Scientist: The target is a FlgD/Vpr Ig-like domain-containing protein: MDVSGLSGVSTPAVRSLDLTLAPNPANPRVVISWNLPQAGHLQTDVFDLAGRRVDRLVDGYREAGPGAVAWNGKDASGRAMSSGVYLVRVESAGLSENRSVTLVR

The starting antibody Fv, numbered sequentially along each chain, is: VH: DVQLVESGGGLVQPGGSRKLSCAASGFTFSRYYMHWVRQAPEKGLEWVAYISESGKITYYADTVKGRFTISRDNPKNTLFLQMTSLRSEDTAMYYCARGGGGDFIFEGALDVWGAGTTVTVSS VL: DIQLTQSPASLAVSLGQRVTISCRASESLQLGSINLLQWYQQKPGQPPKLLIYAADNLQSGVPARFSGSGSGTDFSLNIHPVEEDDIAMYFCQQSLKAPYTFGGGTKLEIK

Backbone model:
């Protein structure tokens, strides 16, 4: 079985956000979870397949350690997004990870 | 119209420091991720660092991590690269490049480039 | 880090012919249905110029004789018909995972 998509498969020497999205598919809610190795500014964004940002879920200082935010399948104005594939990006200093999530309604 | 102009290059001794600047015009600078990319003589392109639109998130190539600092002054439409502990392998043309805006996932697609400024590290 | 391998390293073709330049990534560049791979042209003494983003999207102002294709780990830049203005180095670049690495380049000459 291919394990490339599993959270935490990186070696112990490689710093990562340990990013996980569950459930995937989302119906319509998905929890985006990370483990921040050092405290700092964190950004969490959702994009559609055209690459345009749907919502910015986190944009602020976060402590080191585990954290999470939920996306409810809506844009920043509260409008429900259609079923399909969405792209999630989480960034902090020296760390950037992207995942896809399928939204089912 | 859209323009990026680098400055601050020159000859520097190993172990020395240099601060590069990039003046941006013709677009809303504060909406874009900005990058430095370098090219050693007769060699390919090496991505160096990016900085997010607000300046709060940075990322560095391993070859420069701990020695280079990317920063921006949004009111002045200026991007910077502070270089320290310079080595001969840092000799290159340094390009300032505009990435996609923070409202797109394409922030790593570099659609505007300056003409570059040369840093030469030799004794 | 994601390594990109371009081939060929150089080539010479006659005007009007088709050129295909390959870029292979050490990991998939796919995110959902998009592929985060760019193509750049660099003429002597000039900075690089973006030609193609996200594998197959033609940048504004780039002639339609340039096209990109591929997915996952295998990508191609196609030039047809080749014109004298196309004498340049060509680089692929991935933007899926920082550091945003470039391929080694392909030199195109006209015979």
């Amino acid at each position: 079985m291919d394990v490339s998509g599993l959270s935490g498969v990186s070696t112990p020497a490689v710093r990562s956000l340990d990013l996980t999205l569950a459930p995937n598919p989302a119906n319509p809610r998905v929890v985006i979870s990370w483990n921040l190795p050092q405290a700092g500014h964190l950004q969490t964004d959702v994009f559609d397949l055209a690459g345009r940002r749907v919502d910015r879920l986190v944009d602020g200082y976060r402590e080191a350690g585990p954290g999470a935010v939920a996306w409810n399948g809506k844009d920043a104005s509260g409008r429900a997004m259609s079923s399909g594939v969405y792209l999630v990006r989480v960034e902090s200093a020296g760390l950037s990870e992207n995942r896809s999530v399928t939204l089912v309604r | 119209d859209v323009q990026l102009v680098e400055s601050g290059g020159g000859l520097v001794q190993p172990g020395g420091s240099r601060k590069l600047s990039c003046a941006a015009s013709g677009f809303t600078f504060s909406r874009y991720y900005m990058h430095w990319v370098r090219q050693a003589p007769e060699k390919g392109l090496e991505w160096v660092a990016y900085i997010s639109e607000s300046g709060k998130i940075t990322y560095y190539a391993d070859t420069v991590k701990g020695r280079f600092t990317i920063s921006r002054d949004n009111p002045k439409n200026t991007l910077f690269l502070q270089m320290t502990s310079l080595r001969s392998e840092d000799t290159a043309m340094y390009y300032c490049a505009r990435g996609g805006g923070g409202d797109f996932i394409f922030e790593g697609a570099l659609d505007v480039w300056g003409a570059g400024t040369t840093v030469t590290v030799s004794s | 880090d994601i390594q990109l391998t371009q081939s060929p390293a150089s080539l010479a073709v006659s005007l009007g012919q088709r050129v295909t330049i390959s870029c292979r990534a050490s990991e998939s560049l796919q995110l959902g249905s998009i592929n985060l791979l760019q193509w750049y042209q660099q003429k002597p003494g000039q900075p690089p110029k973006l030609l193609i983003y996200a594998a197959d999207n033609l940048q504004s102002g780039v002639p339609a004789r340039f096209s990109g294709s591929g997915s996952g780990t295998d990508f191609s830049l196609n030039i047809h018909p080749v014109e004298e203005d196309d004498i340049a180095m060509y680089f692929c670049q991935q933007s899926l995972k920082a550091p945003y690495t470039f391929g080694g380049g392909t030199k195109l000459e006209i015979k």

Colleague: Every structure and binding outcome here is predicted rather than measured.

Scientist: Up, down, or flat: predicted binding after mutating heavy lysine 56 to isoleucine and heavy phenylalanine 106 to histidine?

Colleague: Down, so the starting design remains the parent. Heavy Ile56 rests against target His41 as lysine does, but heavy His106 loses phenylalanine's contact with target Gly51. The pose shifts, and heavy CDR3 loses its backbone hydrogen bonds to target Arg53.

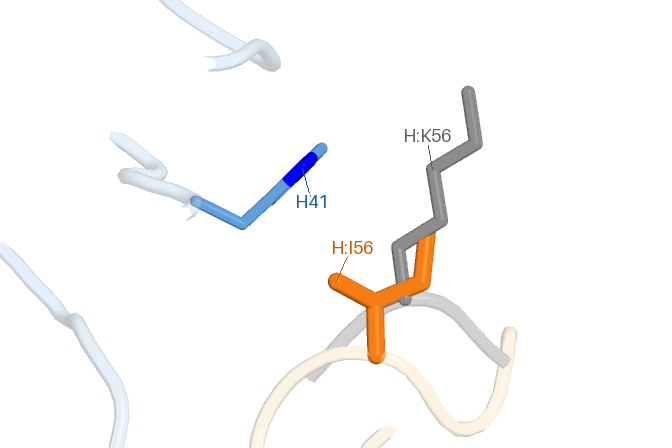
Heavy lysine 56 to isoleucine beside target His41, with the old side chain gray, the new one orange and the target blue. In every panel, a dashed line is a polar contact in that particular model; the discussion ignores those that don't recur across predictions.

Scientist: Will light leucine 31 to isoleucine and light tyrosine 100 to asparagine let the binder engage more strongly?

Colleague: No, far less strongly in the prediction. In the parent, light Leu31 lies against target Leu87, Asn98 and Arg99, while light Tyr100 grazes target Arg89. The candidate has no reliable pose, so its contacts cannot explain the drop.

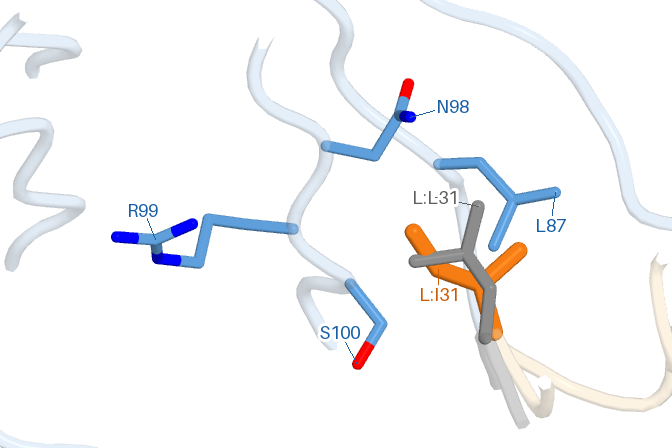
Light leucine 31 to isoleucine, overlaid on the parent's pose near target Leu87, Asn98 and Arg99.

Scientist: Light leucine 31 to serine with light glycine 32 to serine would impair recognition. True?

Colleague: True, predicted recognition is severely impaired, and the placement becomes uncertain. Serine probably cannot replace leucine's hydrophobic packing against target Leu87. The other serine adds a side chain where glycine skims target Val85, Leu87 and Ser100.

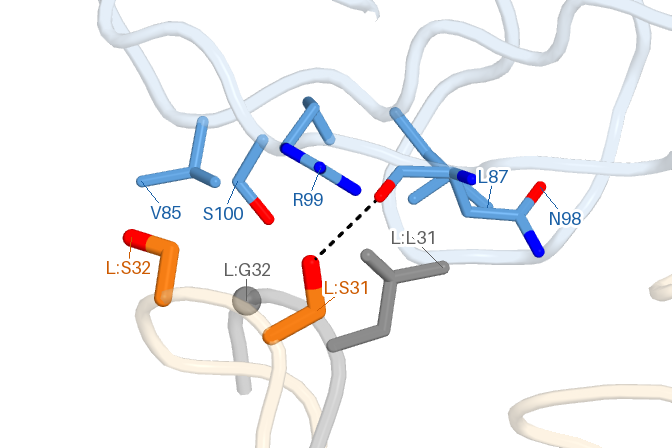
Light leucine 31 and glycine 32 to serine, near target Val85, Leu87 and Asn98.

Scientist: Label this candidate gain, loss, or neutral: heavy tyrosine 33 to glutamine, heavy isoleucine 57 to phenylalanine and heavy phenylalanine 106 to proline.

Colleague: A large predicted loss, with no dependable pose. The parent's heavy Tyr33 hydrogen-bonds to target Glu91, heavy Ile57 fits against target His41, Gln43, Glu91 and Ser92, and heavy Phe106 meets target Gly51. Changing both neighbours of that glutamate may disrupt the fit on the target's strands.

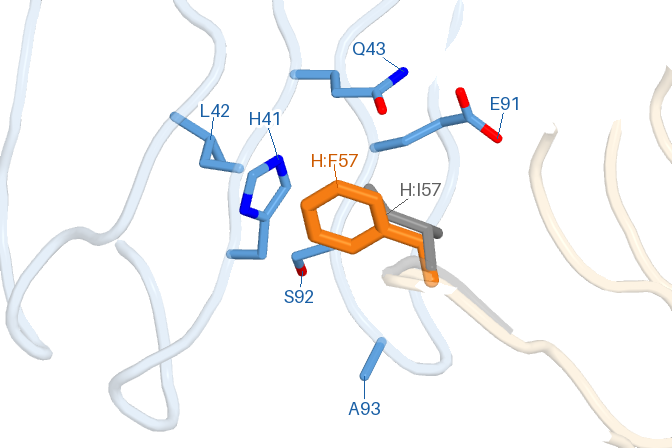
Heavy isoleucine 57 to phenylalanine, overlaid on the parent's pose near target His41, Gln43 and Glu91.

Scientist: Which direction does binding move with heavy glutamate 53 to arginine, heavy tyrosine 59 to valine and heavy isoleucine 105 to valine?

Colleague: Sharply downward in the prediction, leaving no trustworthy placement. Arginine puts a positive charge where glutamate pairs with target Arg56, which could cause repulsion. The valines shrink heavy Tyr59, which covers target Gly94 and Leu95, and heavy Ile105, which contacts target Phe47, Gly51 and Leu87.

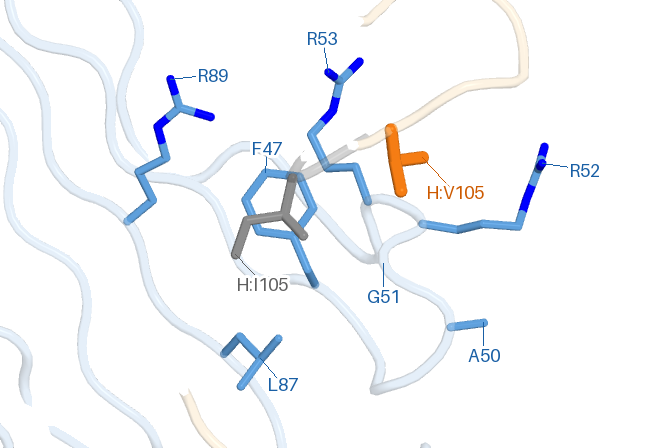
Heavy isoleucine 105 to valine, overlaid on the parent's pose near target Phe47, Gly51 and Leu87.

Scientist: Up, down, or flat after heavy isoleucine 57 to valine, heavy isoleucine 105 to proline and light tyrosine 100 to asparagine?

Colleague: Predicted binding is far down, and the pose is unresolved. Proline lacks an amide hydrogen and constrains the loop, which may upset the backbone hydrogen bond between heavy Ile105 and target Gly51. The other mutations trim side chains near target Glu91 and Arg89 and could also contribute.

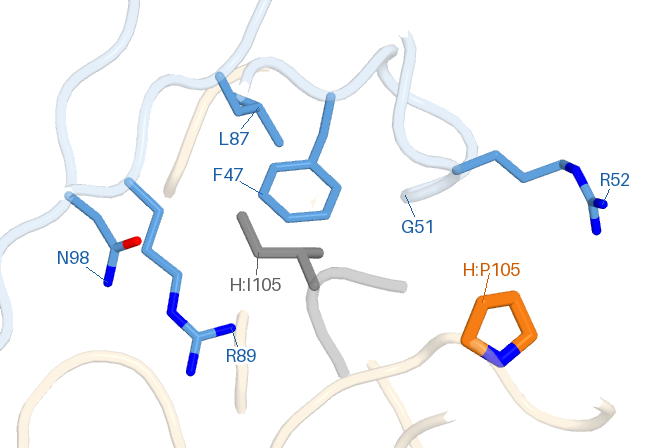
Heavy isoleucine 105 to proline, overlaid on the parent's pose near target Phe47, Gly51 and Leu87.

Scientist: Will heavy phenylalanine 104 to lysine and heavy glutamate 107 to tyrosine make it engage more strongly?

Colleague: No, much less strongly as modelled, with no convincing arrangement. Lysine brings positive charge to a position lying against target Arg52, plausibly a poor match. Tyrosine cannot keep glutamate's salt bridge to target Arg89.

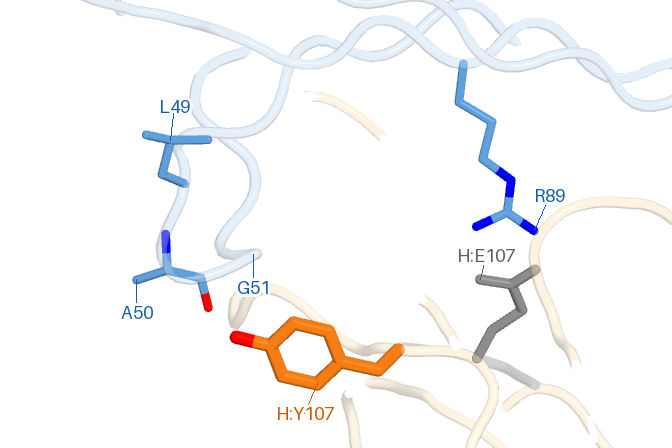
Heavy glutamate 107 to tyrosine, overlaid on the parent's pose near target Leu49, Gly51 and Arg89.

Scientist: Heavy isoleucine 57 to arginine with heavy phenylalanine 106 to tyrosine would impair recognition. True?

Colleague: True, predicted recognition suffers greatly. A long, charged side chain replaces the compact one against target His41, Gln43, Glu91 and Ser92, and the ring by target Gly51 gains a hydroxyl. Crowding is possible, but there is no reliable pose to confirm it.

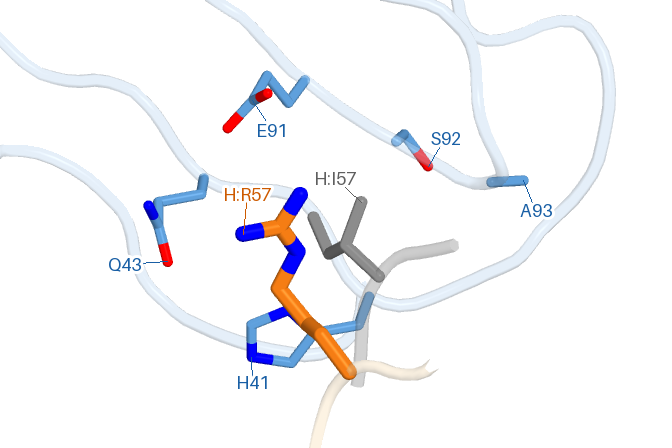
Heavy isoleucine 57 to arginine, near target His41, Gln43, Glu91 and Ser92.

Scientist: Gain, loss, or neutral: heavy glutamate 107 to threonine, light glutamine 30 to serine and light isoleucine 34 to methionine?

Colleague: A predicted gain, and this becomes the parent. Light Met34 keeps isoleucine's contact with target Leu87 and also reaches target Leu49, a hydrophobic patch that may suit its longer, flexible chain. Light position 30 makes no lasting contact either way. Heavy Thr107 gives up the salt bridge to target Arg89, so that bridge appears dispensable.

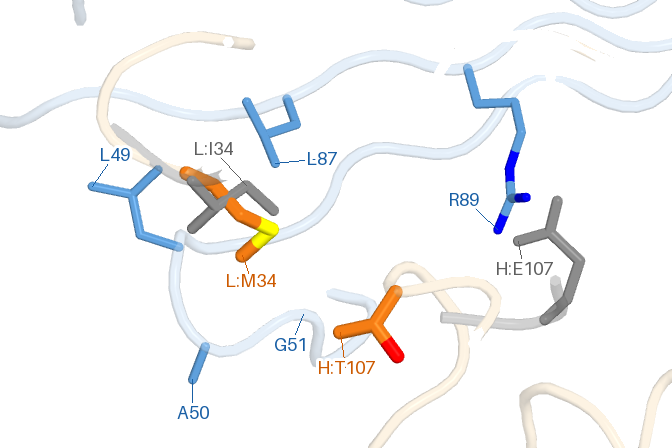
Light isoleucine 34 to methionine and heavy glutamate 107 to threonine, near target Leu49, Leu87 and Arg89.

Scientist: Which way does binding move with heavy lysine 56 to tyrosine and light leucine 36 to phenylalanine?

Colleague: Upward in the prediction, and both are carried forward. Heavy Tyr56 keeps the contact with target His41, whose ring may suit an aromatic partner. Light Phe36 brushes target Leu87, where leucine has no stable contact, and light Leu31 now also sits against target Ser100. Either mutation could be responsible.

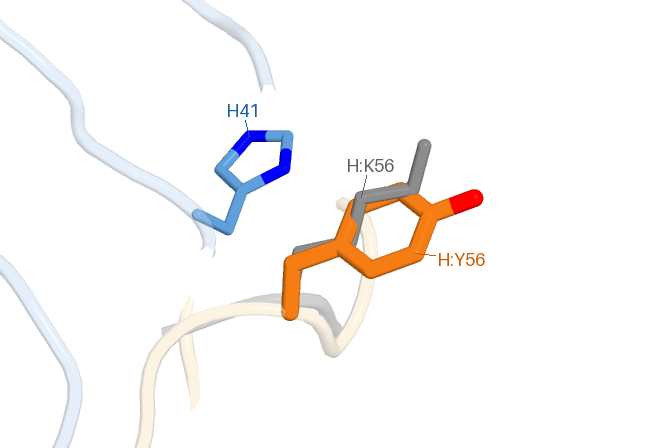
Heavy lysine 56 to tyrosine, beside target His41.

Scientist: Up, down, or flat after heavy serine 52 to lysine, light leucine 31 to methionine and light glycine 32 to alanine?

Colleague: Far down, as computed. Where serine only grazes target Gln43, heavy Lys52 hydrogen-bonds to it and forms salt bridges with target Asp45 and Glu91. However, it approaches the like-charged target Arg56, and heavy Tyr33 loses a hydrogen bond to target Gln43. Light Met31 loses packing with target Ser100, while light Ala32 presses on target Val85. The contacts do not clearly explain so large a drop.

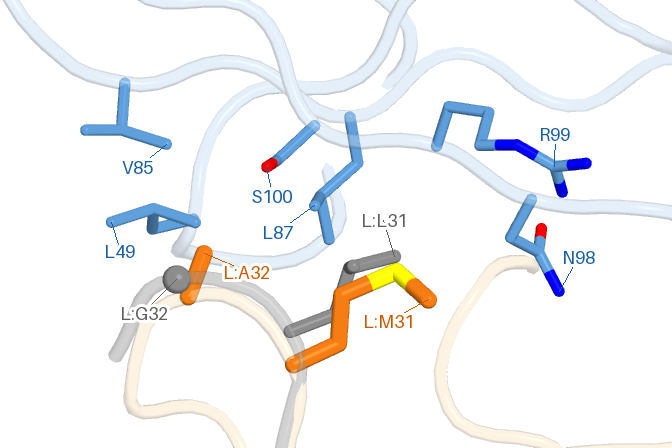
Light leucine 31 to methionine and glycine 32 to alanine, near target Val85, Leu87 and Ser100.

Scientist: Will heavy tyrosine 50 to glutamate, heavy phenylalanine 104 to tyrosine and heavy isoleucine 105 to methionine strengthen engagement?

Colleague: No, predicted engagement is far weaker, with no settled placement. Heavy Tyr50 hydrogen-bonds to target Glu91, which another glutamate would probably repel. The other mutated residues only skim the target loop around Gly51 in this parent, though they may share the blame.

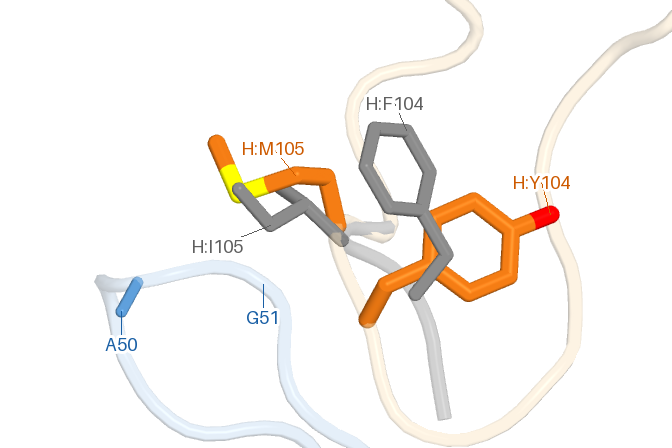
Heavy isoleucine 105 to methionine and phenylalanine 104 to tyrosine, near target Ala50 and Gly51.

Scientist: Heavy isoleucine 105 to valine with light phenylalanine 36 to leucine would impair recognition. True?

Colleague: Not true; predicted recognition stays about steady, and the parent is kept. Heavy Val105 turns a glancing contact into packing with target Phe47 and a backbone hydrogen bond to target Gly51. Light Leu36 loses the faint touch on target Leu87. Valine seems tolerable here, so its earlier companions may explain that candidate's loss.

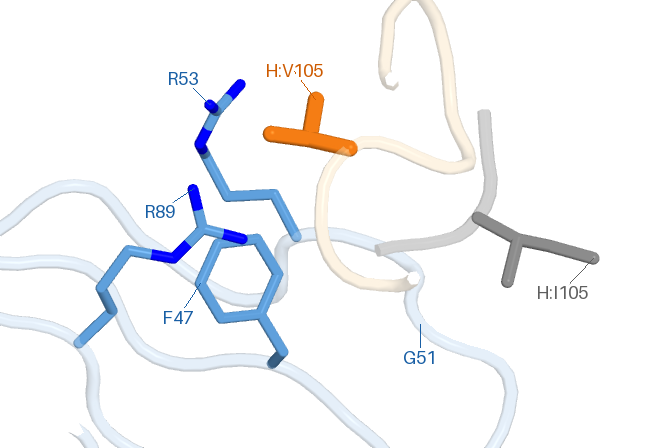
Heavy isoleucine 105 to valine near target Phe47 and Gly51, with the parent overlaid on the new pose.

Scientist: Gain, loss, or neutral: heavy threonine 58 to asparagine, heavy isoleucine 105 to tyrosine and light leucine 31 to histidine?

Colleague: A large predicted loss, without a credible pose. Histidine is more polar than the leucine lying against target Leu87, and tyrosine adds bulk near target Gly51. Heavy Thr58 bonds to target Gly94 through its backbone, which asparagine could in principle preserve.

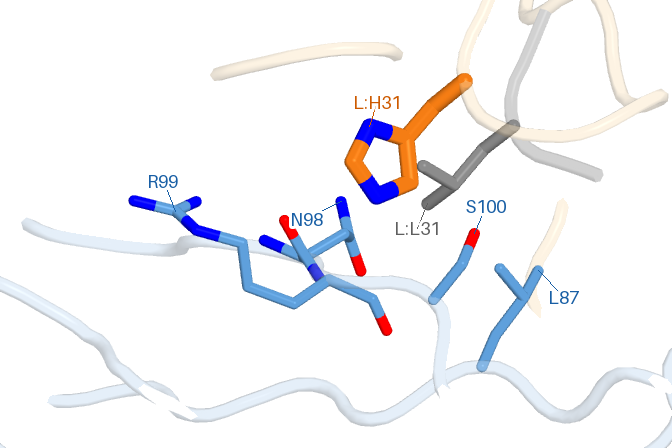
Light leucine 31 to histidine, near target Leu87, Asn98, Arg99 and Ser100.

Scientist: Which direction does binding take with heavy isoleucine 57 to leucine and heavy phenylalanine 106 to proline?

Colleague: Downward, as predicted. Heavy Leu57 keeps isoleucine's partners. Heavy Pro106 still meets target Phe47 and Arg89, but loses packing with target Gly51 and Leu87 and the backbone hydrogen bond to that glycine, perhaps because proline cannot donate one. Heavy Glu53 also loses its salt bridges to target Arg53 and Arg56.

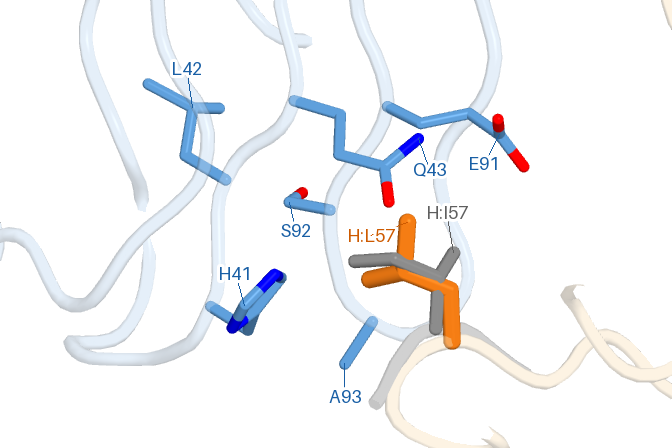
Heavy isoleucine 57 to leucine, near target His41, Gln43, Glu91 and Ser92.

Scientist: Up, down, or flat after light leucine 31 to aspartate and light methionine 34 to phenylalanine?

Colleague: Predicted binding is down. Light Asp31 gains a hydrogen bond to target Asn98 but loses packing with target Arg99 and Ser100, while light Phe34 adds contact with target Gly51. The pose shifts, and heavy CDR2 loses contacts with target Ser92, Gly94 and Leu95, which may outweigh the local additions.

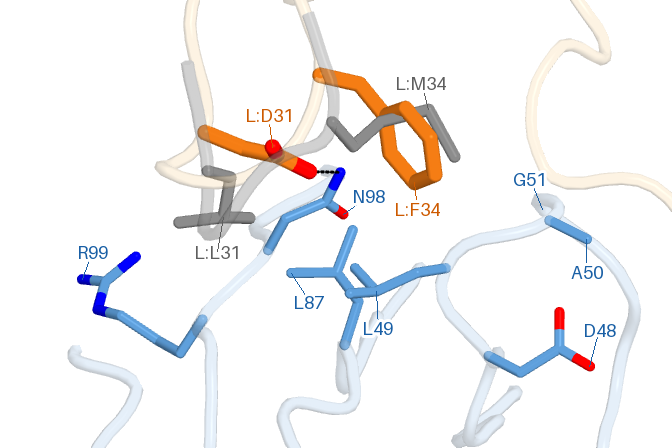
Light leucine 31 to aspartate and methionine 34 to phenylalanine, near target Leu49, Leu87 and Asn98.

Scientist: Will heavy arginine 31 to aspartate and heavy glycine 100 to methionine let it engage more strongly?

Colleague: Yes, more strongly in the prediction, making this the parent. Neither position holds a contact with the target before or after, so the effect seems indirect. Heavy Asp103 gains a salt bridge to target Arg52, while heavy Phe106 loses packing with target Phe47 and Arg89 and its backbone bond to target Gly51. Methionine may reshape heavy CDR3, and aspartate may suit this arginine-rich site.

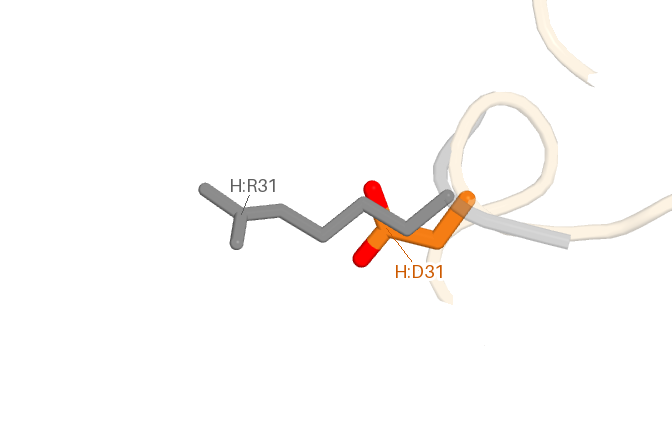
Heavy arginine 31 to aspartate, with no target residue close enough to draw.

Scientist: Heavy glutamate 53 to aspartate, heavy serine 54 to proline and heavy isoleucine 105 to leucine would impair recognition. True?

Colleague: True, predicted recognition is impaired. Heavy Asp53 loses the salt bridge to target Arg53, probably because it is shorter. Heavy Leu105 keeps the backbone bonds but loses packing with target Leu87, and heavy Pro54 grazes target Gln43 as serine does. The bridge from heavy Asp103 to target Arg52 also goes.

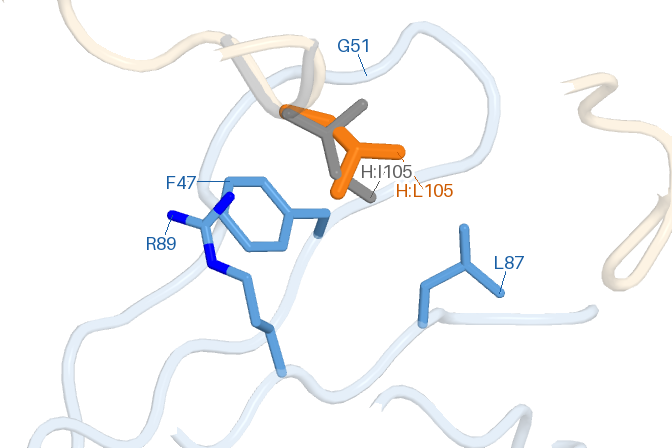
Heavy isoleucine 105 to leucine, near target Phe47, Gly51, Leu87 and Arg89.

Scientist: Which design is best overall?

Colleague: The current parent, predicted to bind far better than the start, with a confidently modelled interface. It carries heavy Asp31, Tyr56, Met100 and Thr107, and light Ser30, Met34 and Phe36: VH: DVQLVESGGGLVQPGGSRKLSCAASGFTFSDYYMHWVRQAPEKGLEWVAYISESGYITYYADTVKGRFTISRDNPKNTLFLQMTSLRSEDTAMYYCARGMGGDFIFTGALDVWGAGTTVTVSS VL: DIQLTQSPASLAVSLGQRVTISCRASESLSLGSMNFLQWYQQKPGQPPKLLIYAADNLQSGVPARFSGSGSGTDFSLNIHPVEEDDIAMYFCQQSLKAPYTFGGGTKLEIK

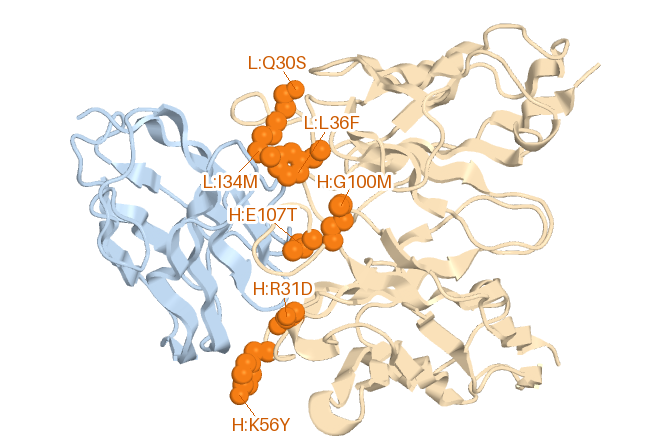
The whole final complex, with the target pale blue, the binder pale orange and side chains that differ from the start as orange spheres.

Scientist: What does this target want from a binder?

Colleague: Every candidate combines mutations, so individual preferences are inferences. On the target's strands, the predictions favor heavy Tyr33 and Tyr50 hydrogen-bonding to target Glu91, with compact heavy Ile57 alongside and perhaps an aromatic heavy residue 56 against target His41. Heavy Thr58 and Tyr59 hold the region around target Gly94.

Over target Phe47, Leu49 and Leu87, they favor nonaromatic hydrophobic side chains: light Leu31, light Met34 and heavy Ile105, or possibly valine there, with its backbone bonded to target Gly51. Acidic heavy Glu53 and Asp103 complement target Arg53 and Arg52, while target Arg89 can make do with hydrogen bonding from heavy Thr107 and the heavy Ile105 backbone.

They disfavor candidates that replace light Leu31, heavy Ile57 or heavy Phe106, even conservatively, put proline at heavy 105 or 106, or bring like charges near target Glu91, Arg52 or Arg56.